The target is a methylated-DNA--[protein]-cysteine S-methyltransferase from Betaproteobacteria, possibly a single domain of this DNA repair protein. Its site centres on a helix with exposed nonpolar side chains, bordered by proline-containing loops and several acidic residues. All structures here are computed, and every statement about binding rests on a prediction for the interface, not on a measurement.

Target sequence: MQAFQARLRAPFGMVGIAADEKFVTGIRYLAPDATPLPPPKNTLAYLACVQIQAYLEDGSYVFDLPLKLAGTHHRVQVWQAMQRIPAGSTLTYGELARDIGSSPRAVGGACGANPLPLIVPCHRVVAAGGDIGGFMGRRAEGFERSIKRWLLEHEGAR

Starting binder, a 63-residue minibinder: DKEKFRKLIAKFTRRFRKGEKVSTPEEEKELKRLFKAIGKETGKPKRSEEIFKNLIELLKAGN

Predicted starting complex, target first:
Amino acid sequence: MQAFQARLRAPFGMVGIAADEKFVTGIRYLAPDATPLPPPKNTLAYLACVQIQAYLEDGSYVFDLPLKLAGTHHRVQVWQAMQRIPAGSTLTYGELARDIGSSPRAVGGACGANPLPLIVPCHRVVAAGGDIGGFMGRRAEGFERSIKRWLLEHEGAR
Amino acid sequence: DKEKFRKLIAKFTRRFRKGEKVSTPEEEKELKRLFKAIGKETGKPKRSEEIFKNLIELLKAGN
Repeated sequence: MQAFQARLRAPFGMVGIAADEKFVTGIRYLAPDATPLPPPKNTLAYLACVQIQAYLEDGSYVFDLPLKLAGTHHRVQVWQAMQRIPAGSTLTYGELARDIGSSPRAVGGACGANPLPLIVPCHRVVAAGGDIGGFMGRRAEGFERSIKRWLLEHEGAR
Repeated sequence: DKEKFRKLIAKFTRRFRKGEKVSTPEEEKELKRLFKAIGKETGKPKRSEEIFKNLIELLKAGN
């Protein structure tokens, strides 16, 4: 289990932040009953928390943080394509797949493997026909889909 | 006030990249003031109040 440098409350639950001196290395959505953990001052985790607070107040806020995106070439390609989707907009899995020369199934797998959700906006990739689709590897209605719905509404995308 | 808020966060980001102290107590005070002002403008006061409480807890770590 990755050690969090911070755990920050959000309207949808809790956000865990892992960071080293140079990169944000992990983000995880946590249950609302997790214990908050303030970050040490003058750390990247502190800066990440400040930027997340800005986003929570204003869904148009654009993150500016050094990120470590480690994965296969294809996974990195998908995650980078997600970063180009502005707040308030979405792409379908098929649309993103076409943009990078992939398939919708392969894009879906990469979305579920996103190490930095929220900051790398996998919630902006949705199913065709107005369905928001799965989130963080879960297709069934539940905690994860409620977070995706909250983020899209917050950004003015639905 | 959104512009001032974002400029302050951009300053923190630049300082981090230079290896400098990210924020001063005066700048943290200004961040609180700007955040509260923006929250009054949103029309979702319960959400803004919860988020403001998070900011207060975040800044306590540095006091």

The binder's first helix lies against target Leu47, Val50 and Tyr61, and the following loop meets target Asn42 and Tyr46. Its second helix reaches target Lys41 and Glu57, and its third runs from target Trp150 to Pro39. Changes always refer to the binder, and each variant is made from the running best and compared with it.

The predicted binding verdict for T42N/N54T is steady. Binder position 42, in a loop, only grazes target Glu57 as either threonine or asparagine. In the third helix, Thr54 keeps the hydrogen bond that Asn54 makes to the backbone of target Arg9, while its packing shifts from Arg9 to Leu8. One small polar residue appears able to replace another here. The starting design remains the running best.

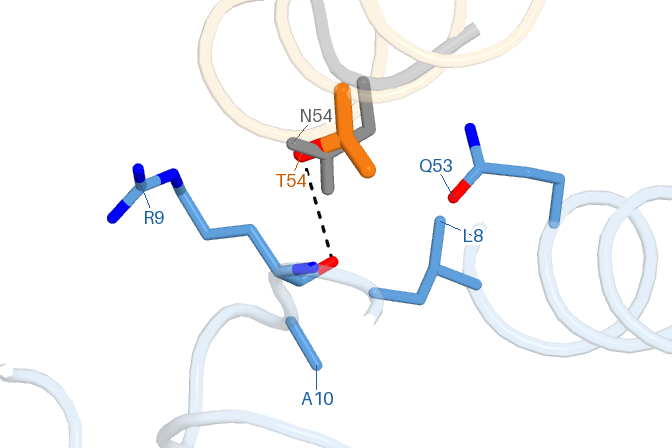
N54T near target Leu8, Arg9, Ala10 and Gln53, with the old side chain gray, the new one orange and target residues blue. These views use one predicted model apiece and draw its polar contacts as dashes; the text goes by what most predictions agree on, which may be fewer bonds.

For F5L/V22I, the predicted direction of binding is upward. Leu5, in the binder's first helix, largely gives up the contact of Phe5 with target Ala54. In the loop, Ile22 keeps the backbone hydrogen bond to target Asn42 and the packing against Asn42 and Tyr46, and also reaches Thr43. Binder Ile9 and Leu31 gain contact with target Gln51 and Val50, respectively, although binder Glu28 loses its hydrogen bond to target Tyr46. The extra carbon of isoleucine may fill the loop interface better, but neither change is tested alone. This variant becomes the running best.

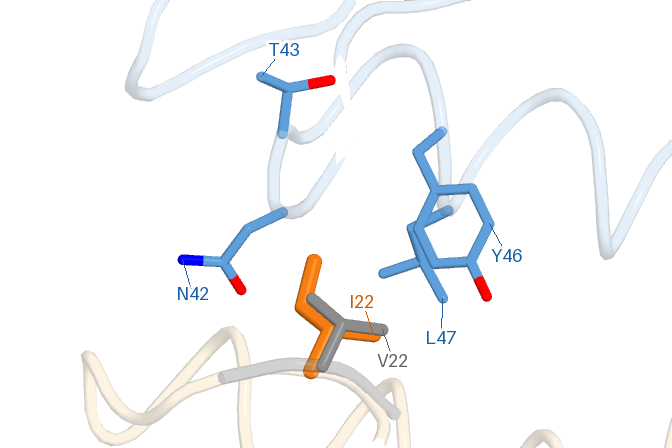
V22I beside target Asn42, Thr43, Tyr46 and Leu47.

Under G62Q, interaction with the target is expected to be essentially unaffected. Binder Gly62, near the C-terminus, scarcely reaches target Lys41, whereas glutamine rests against it. Such a peripheral contact probably adds little, and the change is not kept.

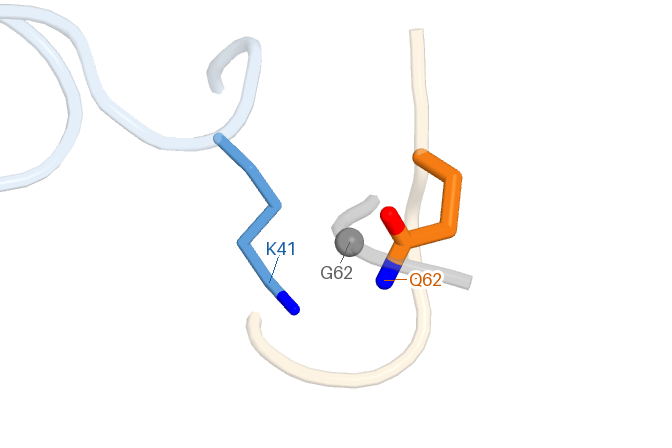
G62Q beside target Lys41.

Computed binding holds steady with I51F/E57K. Binder Ile51, in the third helix, touches target Gln53, Leu56 and Glu57 and makes a backbone hydrogen bond to Gln53. Phe51 retains only Leu56, though binder Leu55 picks up Gln53. Binder position 57 goes from grazing target Pro38 to having no lasting contact. The larger ring and the reversed charge bring no net benefit, and neither is retained.

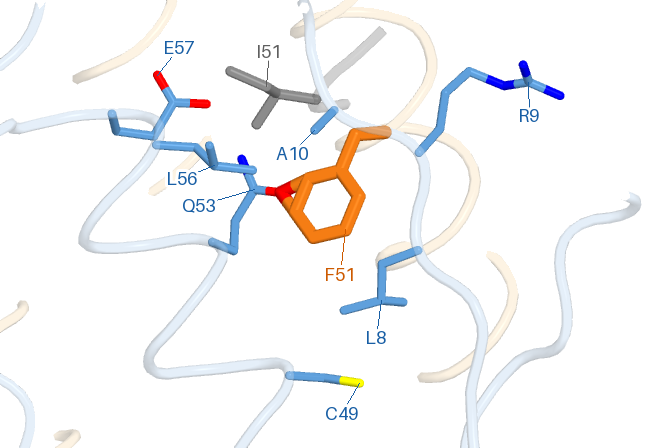
I51F among target Leu8, Arg9, Ala10, Cys49, Gln53, Leu56 and Glu57.

With E28D/A61R, predicted binding moves in neither direction. In the binder's second helix, the shorter Asp28 exchanges the salt bridge to target Lys41 for a hydrogen bond to Tyr46, while binder Ser23 loses its own bond to that tyrosine. Arg61, in the terminal loop, only brushes target Pro38 and Lys41, where alanine sits against Pro38. The polar partners at this edge seem exchangeable, and the running best stands.

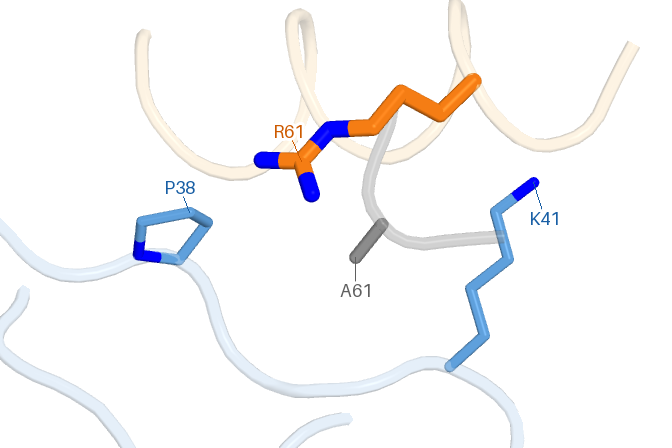
A61R near target Pro38 and Lys41, with the old binder laid onto the new pose.

The T13I/N54T variant is expected to leave the interaction much as it is. Ile13, in the binder's first helix, still touches target Leu47 and Asp64 but lacks the hydroxyl that bonds to Gln51. Binder Thr54 keeps contact with target Leu8 and this time loses the hydrogen bonds to the Arg9 backbone and Gln53. Gains elsewhere, including binder Leu55 against target Gln53, may compensate. The pair is set aside.

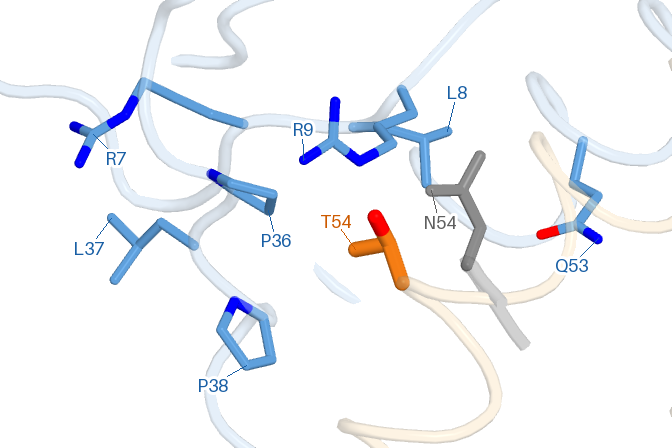
N54T among target Arg7, Leu8, Arg9, Pro36, Leu37, Pro38 and Gln53.

The predicted verdict for L31W/L58I is weaker binding. Binder Leu31, in the second helix, lies against target Val50, whereas tryptophan finds no stable partner. In the third helix, Ile58 keeps target Pro39 and Tyr46 and adds Leu8, Cys49 and Gln53. The first helix also rearranges, with binder Ile9 losing target Val50 and Gln51, and binder Phe16 losing target Leu44. The bulky indole may disturb the nonpolar core, although this pair cannot separate the two effects. Both changes are dropped.

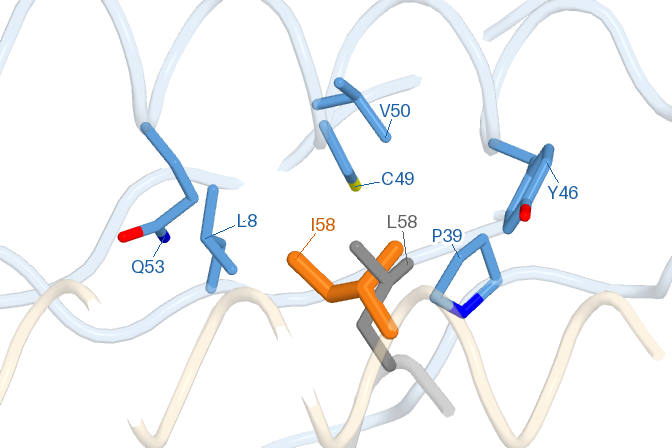
L58I among target Leu8, Pro39, Tyr46, Cys49, Val50 and Gln53.

R47Q shifts computed binding neither up nor down. At this third-helix position, glutamine preserves the contact with target Pro11 and adds a hydrogen bond to the backbone of target Leu56. The positive charge therefore seems dispensable, but with no net gain the binder keeps Arg47.

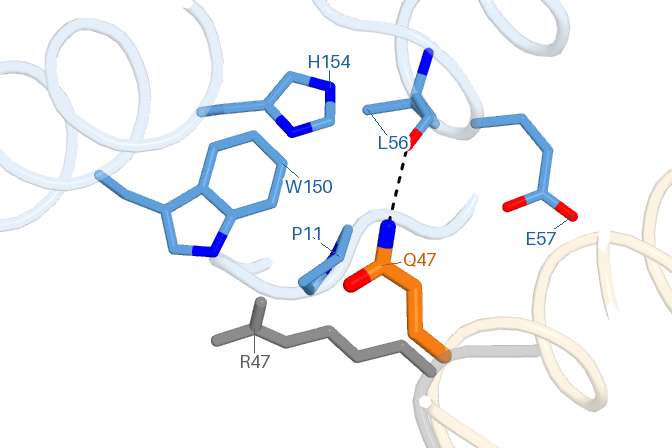
R47Q near target Pro11, Leu56, Glu57, Trp150 and His154.

Under F35Y/T42E, the interaction is predicted to be little altered. Tyr35, in the binder's second helix, covers target Gln53, Ala54 and Glu57 as phenylalanine does, and its hydroxyl can account for a new hydrogen bond to the Val50 backbone. Binder Glu42 remains at the fringe of target Glu57. The new bond may only repay the cost of taking a hydroxyl out of water. Neither change is carried forward.

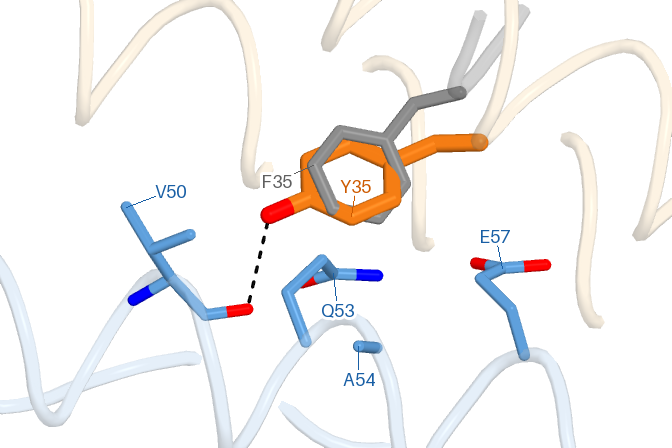
F35Y against target Val50, Gln53, Ala54 and Glu57.

Modelled binding worsens with T13K/I22Q. Binder Lys13 trades the hydrogen bond to target Gln51 for a salt bridge to Asp64, while binder Arg17 loses its bridge to the same aspartate. Binder Gln22 adds hydrogen bonds to the backbone of target Asn42 and Thr43 but no longer packs with Thr43 or Tyr46. Binder Phe16 also slips off target Leu47 and Pro66. The new polar bonds apparently fail to make up for lost nonpolar packing, and the variant is discarded.

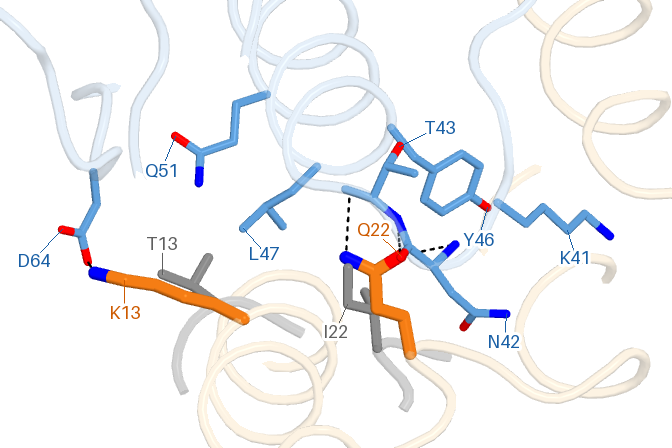
I22Q and T13K with target Lys41, Asn42, Thr43, Tyr46, Leu47, Gln51 and Asp64.

For R17H/F35Y, the prediction shows no clear movement in binding. His17, in the binder's first helix, gives up the salt bridge to target Asp64 and settles against Pro66, which binder Phe16 vacates. Binder Tyr35 again bonds to the backbone of target Val50. The exchanges seem to balance, and the running best is unchanged.

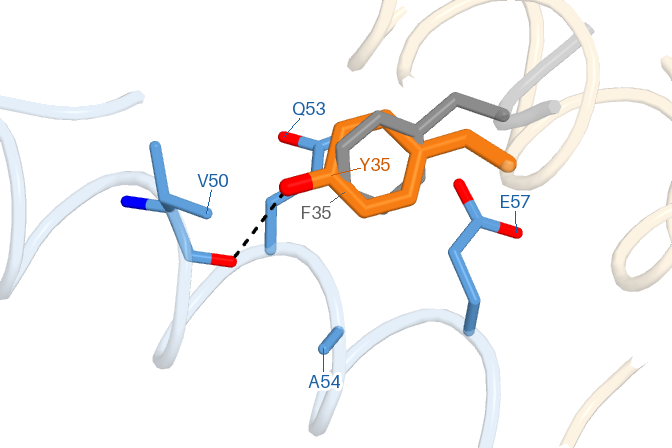
F35Y beside target Val50, Gln53, Ala54 and Glu57.

Under R17H/E27D, interaction with the target is predicted to be favoured. Binder His17 again replaces the bridge to target Asp64 with ring contact at Pro66. Position 27, in the binder's second helix, has no persistent target partner as either acid. Binder Phe12 and Leu58 both gain contact with target Val50, which may explain the benefit. Since R17H brings no gain alongside F35Y, histidine alone cannot be credited. Both changes enter the running best.

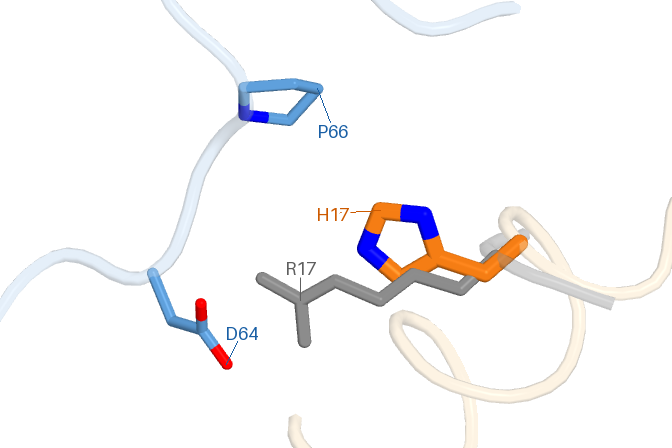
R17H near target Asp64 and Pro66.

The predicted verdict for S23I/L58A is much weaker binding. In the binder's loop, Ile23 replaces the hydrogen bond to target Tyr46 with nonpolar contact and makes a backbone bond to Asn42. Binder Ala58 retains target Pro39 but cannot reach Tyr46, Cys49 or Val50. Binder Phe12 also leaves target Val50, and binder Lys2 loses its bridge to target Asp58. A cavity left by the leucine is a plausible cause, though S23I may contribute. The pair is rejected.

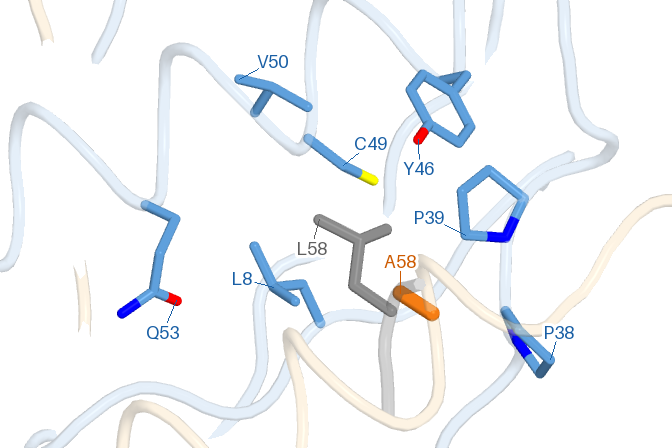
L58A among target Leu8, Pro38, Pro39, Tyr46, Cys49, Val50 and Gln53.

With E28Y/A61M, computed binding turns sharply downward. Binder Tyr28 forfeits the salt bridge to target Lys41 and only skims Tyr46, while binder Met61 loses the fit of alanine against target Pro38 and Pro39. Binder Lys2, Phe12 and Ser48 also lose contacts, with target Asp58, Val50 and Glu57, respectively. E28D/A61R tolerates both loss of the bridge and a long residue at 61, so these particular bulky, uncharged groups may be unsettling the pose. Neither is kept.

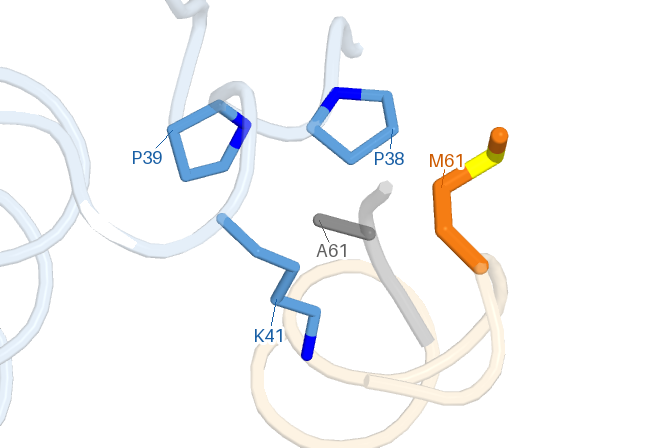
A61M near target Pro38, Pro39 and Lys41.

The T42S variant is expected to strengthen the interaction. Serine, like threonine, only grazes target Glu57 from the binder's loop, and the contacts do not explain the gain. Asparagine and glutamate here, each paired with another change, give no such benefit. T42S joins the running best.

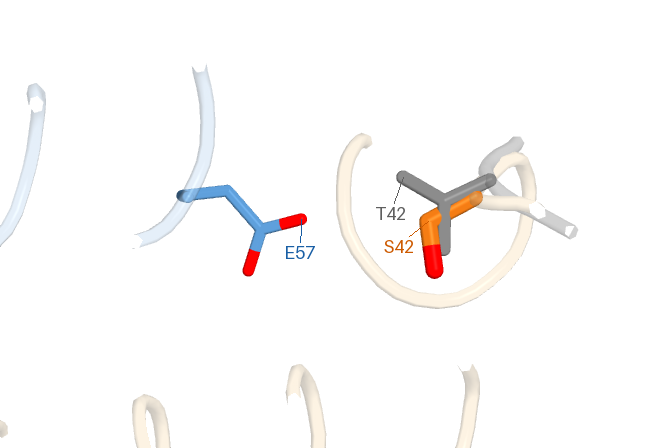
T42S near target Glu57.

Predicted binding is far poorer with E57L. Binder Glu57 hardly reaches target Pro38, whereas leucine nestles against Pro36, Leu37 and Pro38. However, binder Phe12 loses target Val50, and binder Ser23 and Ser48 lose their hydrogen bonds to target Tyr46 and Glu57, respectively. The new peripheral patch may draw the binder away from more useful contacts, an inference consistent with the tolerated, noncontacting lysine at this position. Glutamate is retained.

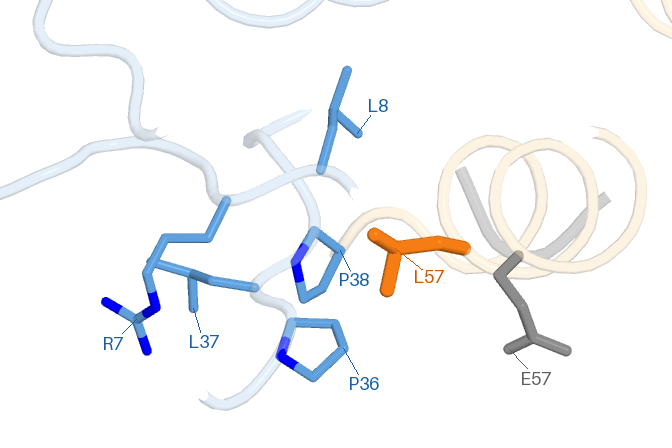
E57L beside target Arg7, Leu8, Pro36, Leu37 and Pro38.

For L58I alone, the expected effect on binding is negligible. Binder Ile58 keeps target Pro39, Tyr46 and Cys49 and exchanges Val50 for Leu8 and Gln53, while binder Phe12 also loses Val50. Either aliphatic isomer seems to fill this space, which points to tryptophan as the likelier liability in L31W/L58I, although the backgrounds differ. Leucine stays.

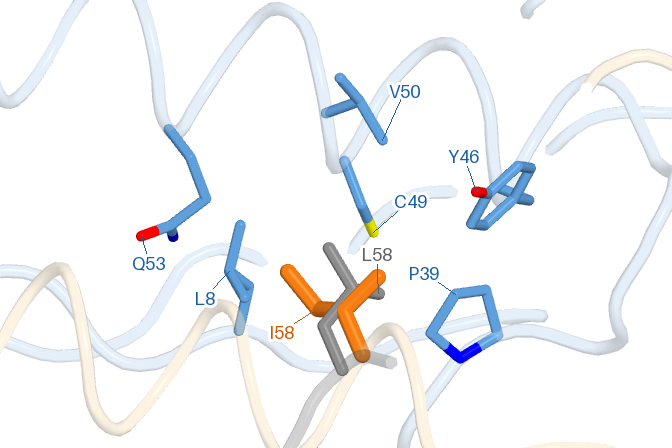
L58I surrounded by target Leu8, Pro39, Tyr46, Cys49, Val50 and Gln53.

Under H17E/K40E, interaction with the target is predicted to be disfavoured. Binder Glu17 loses the contact with target Pro66 and places a negative charge near Asp64. Position 40, in the binder's second helix, stays clear of the target with either charge, and binder Phe12 loses target Val50. Repulsion from Asp64 is a likely contributor, though the two changes are not separated. Neither is adopted.

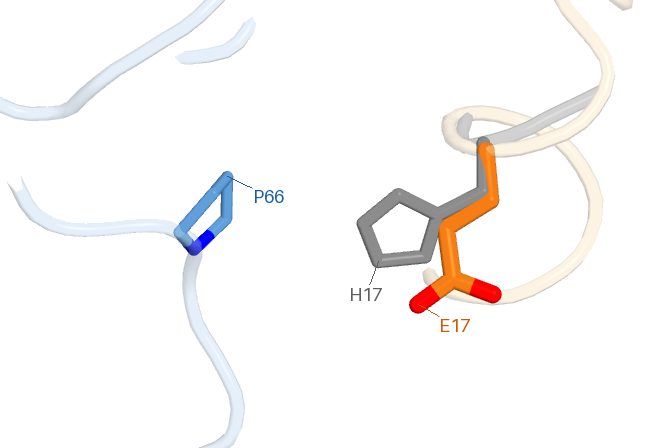
H17E near target Pro66.

The best design overall carries F5L/R17H/V22I/E27D/T42S. It is predicted to bind far better than the starting design, with a confidently modelled interface.

Final sequence: DKEKLRKLIAKFTRRFHKGEKISTPEDEKELKRLFKAIGKESGKPKRSEEIFKNLIELLKAGN

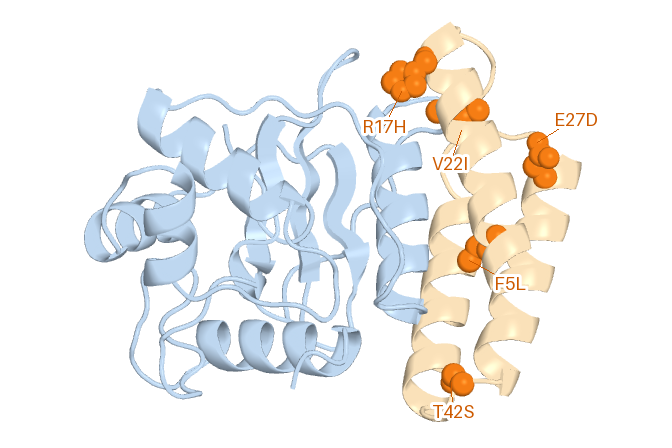
The final complex, with the target pale blue, the binder pale orange and side chains that differ from the start shown as orange spheres.

The predictions favour a binder that covers target Tyr46, Leu47 and Val50 with well-fitted nonpolar side chains. Binder Ile9, Phe12, Leu31 and Leu58 converge on Val50, Phe16 covers target Leu44 and Leu47, and Ile22 and Leu59 flank target Tyr46. Position 58 accepts leucine or isoleucine, and position 35 either phenylalanine or tyrosine over target Gln53, Ala54 and Glu57. Polar groups line the rim, with binder Arg6 at target Asp58, Ser23 at target Tyr46, Glu28 at target Lys41 and Ser48 at target Glu57. Binder position 17 suits histidine or arginine near target Asp64 and Pro66, and serine is preferred at 42 for reasons the contacts leave open.

The clearest change to avoid is leucine at binder position 57. Paired changes also argue, less directly, against tryptophan at 31, alanine at 58, an acid at 17, lysine at 13 with glutamine at 22, and tyrosine at 28 with methionine at 61. Added hydrogen bonds or peripheral contacts do not by themselves improve predicted binding, and are best weighed against the central packing they may displace.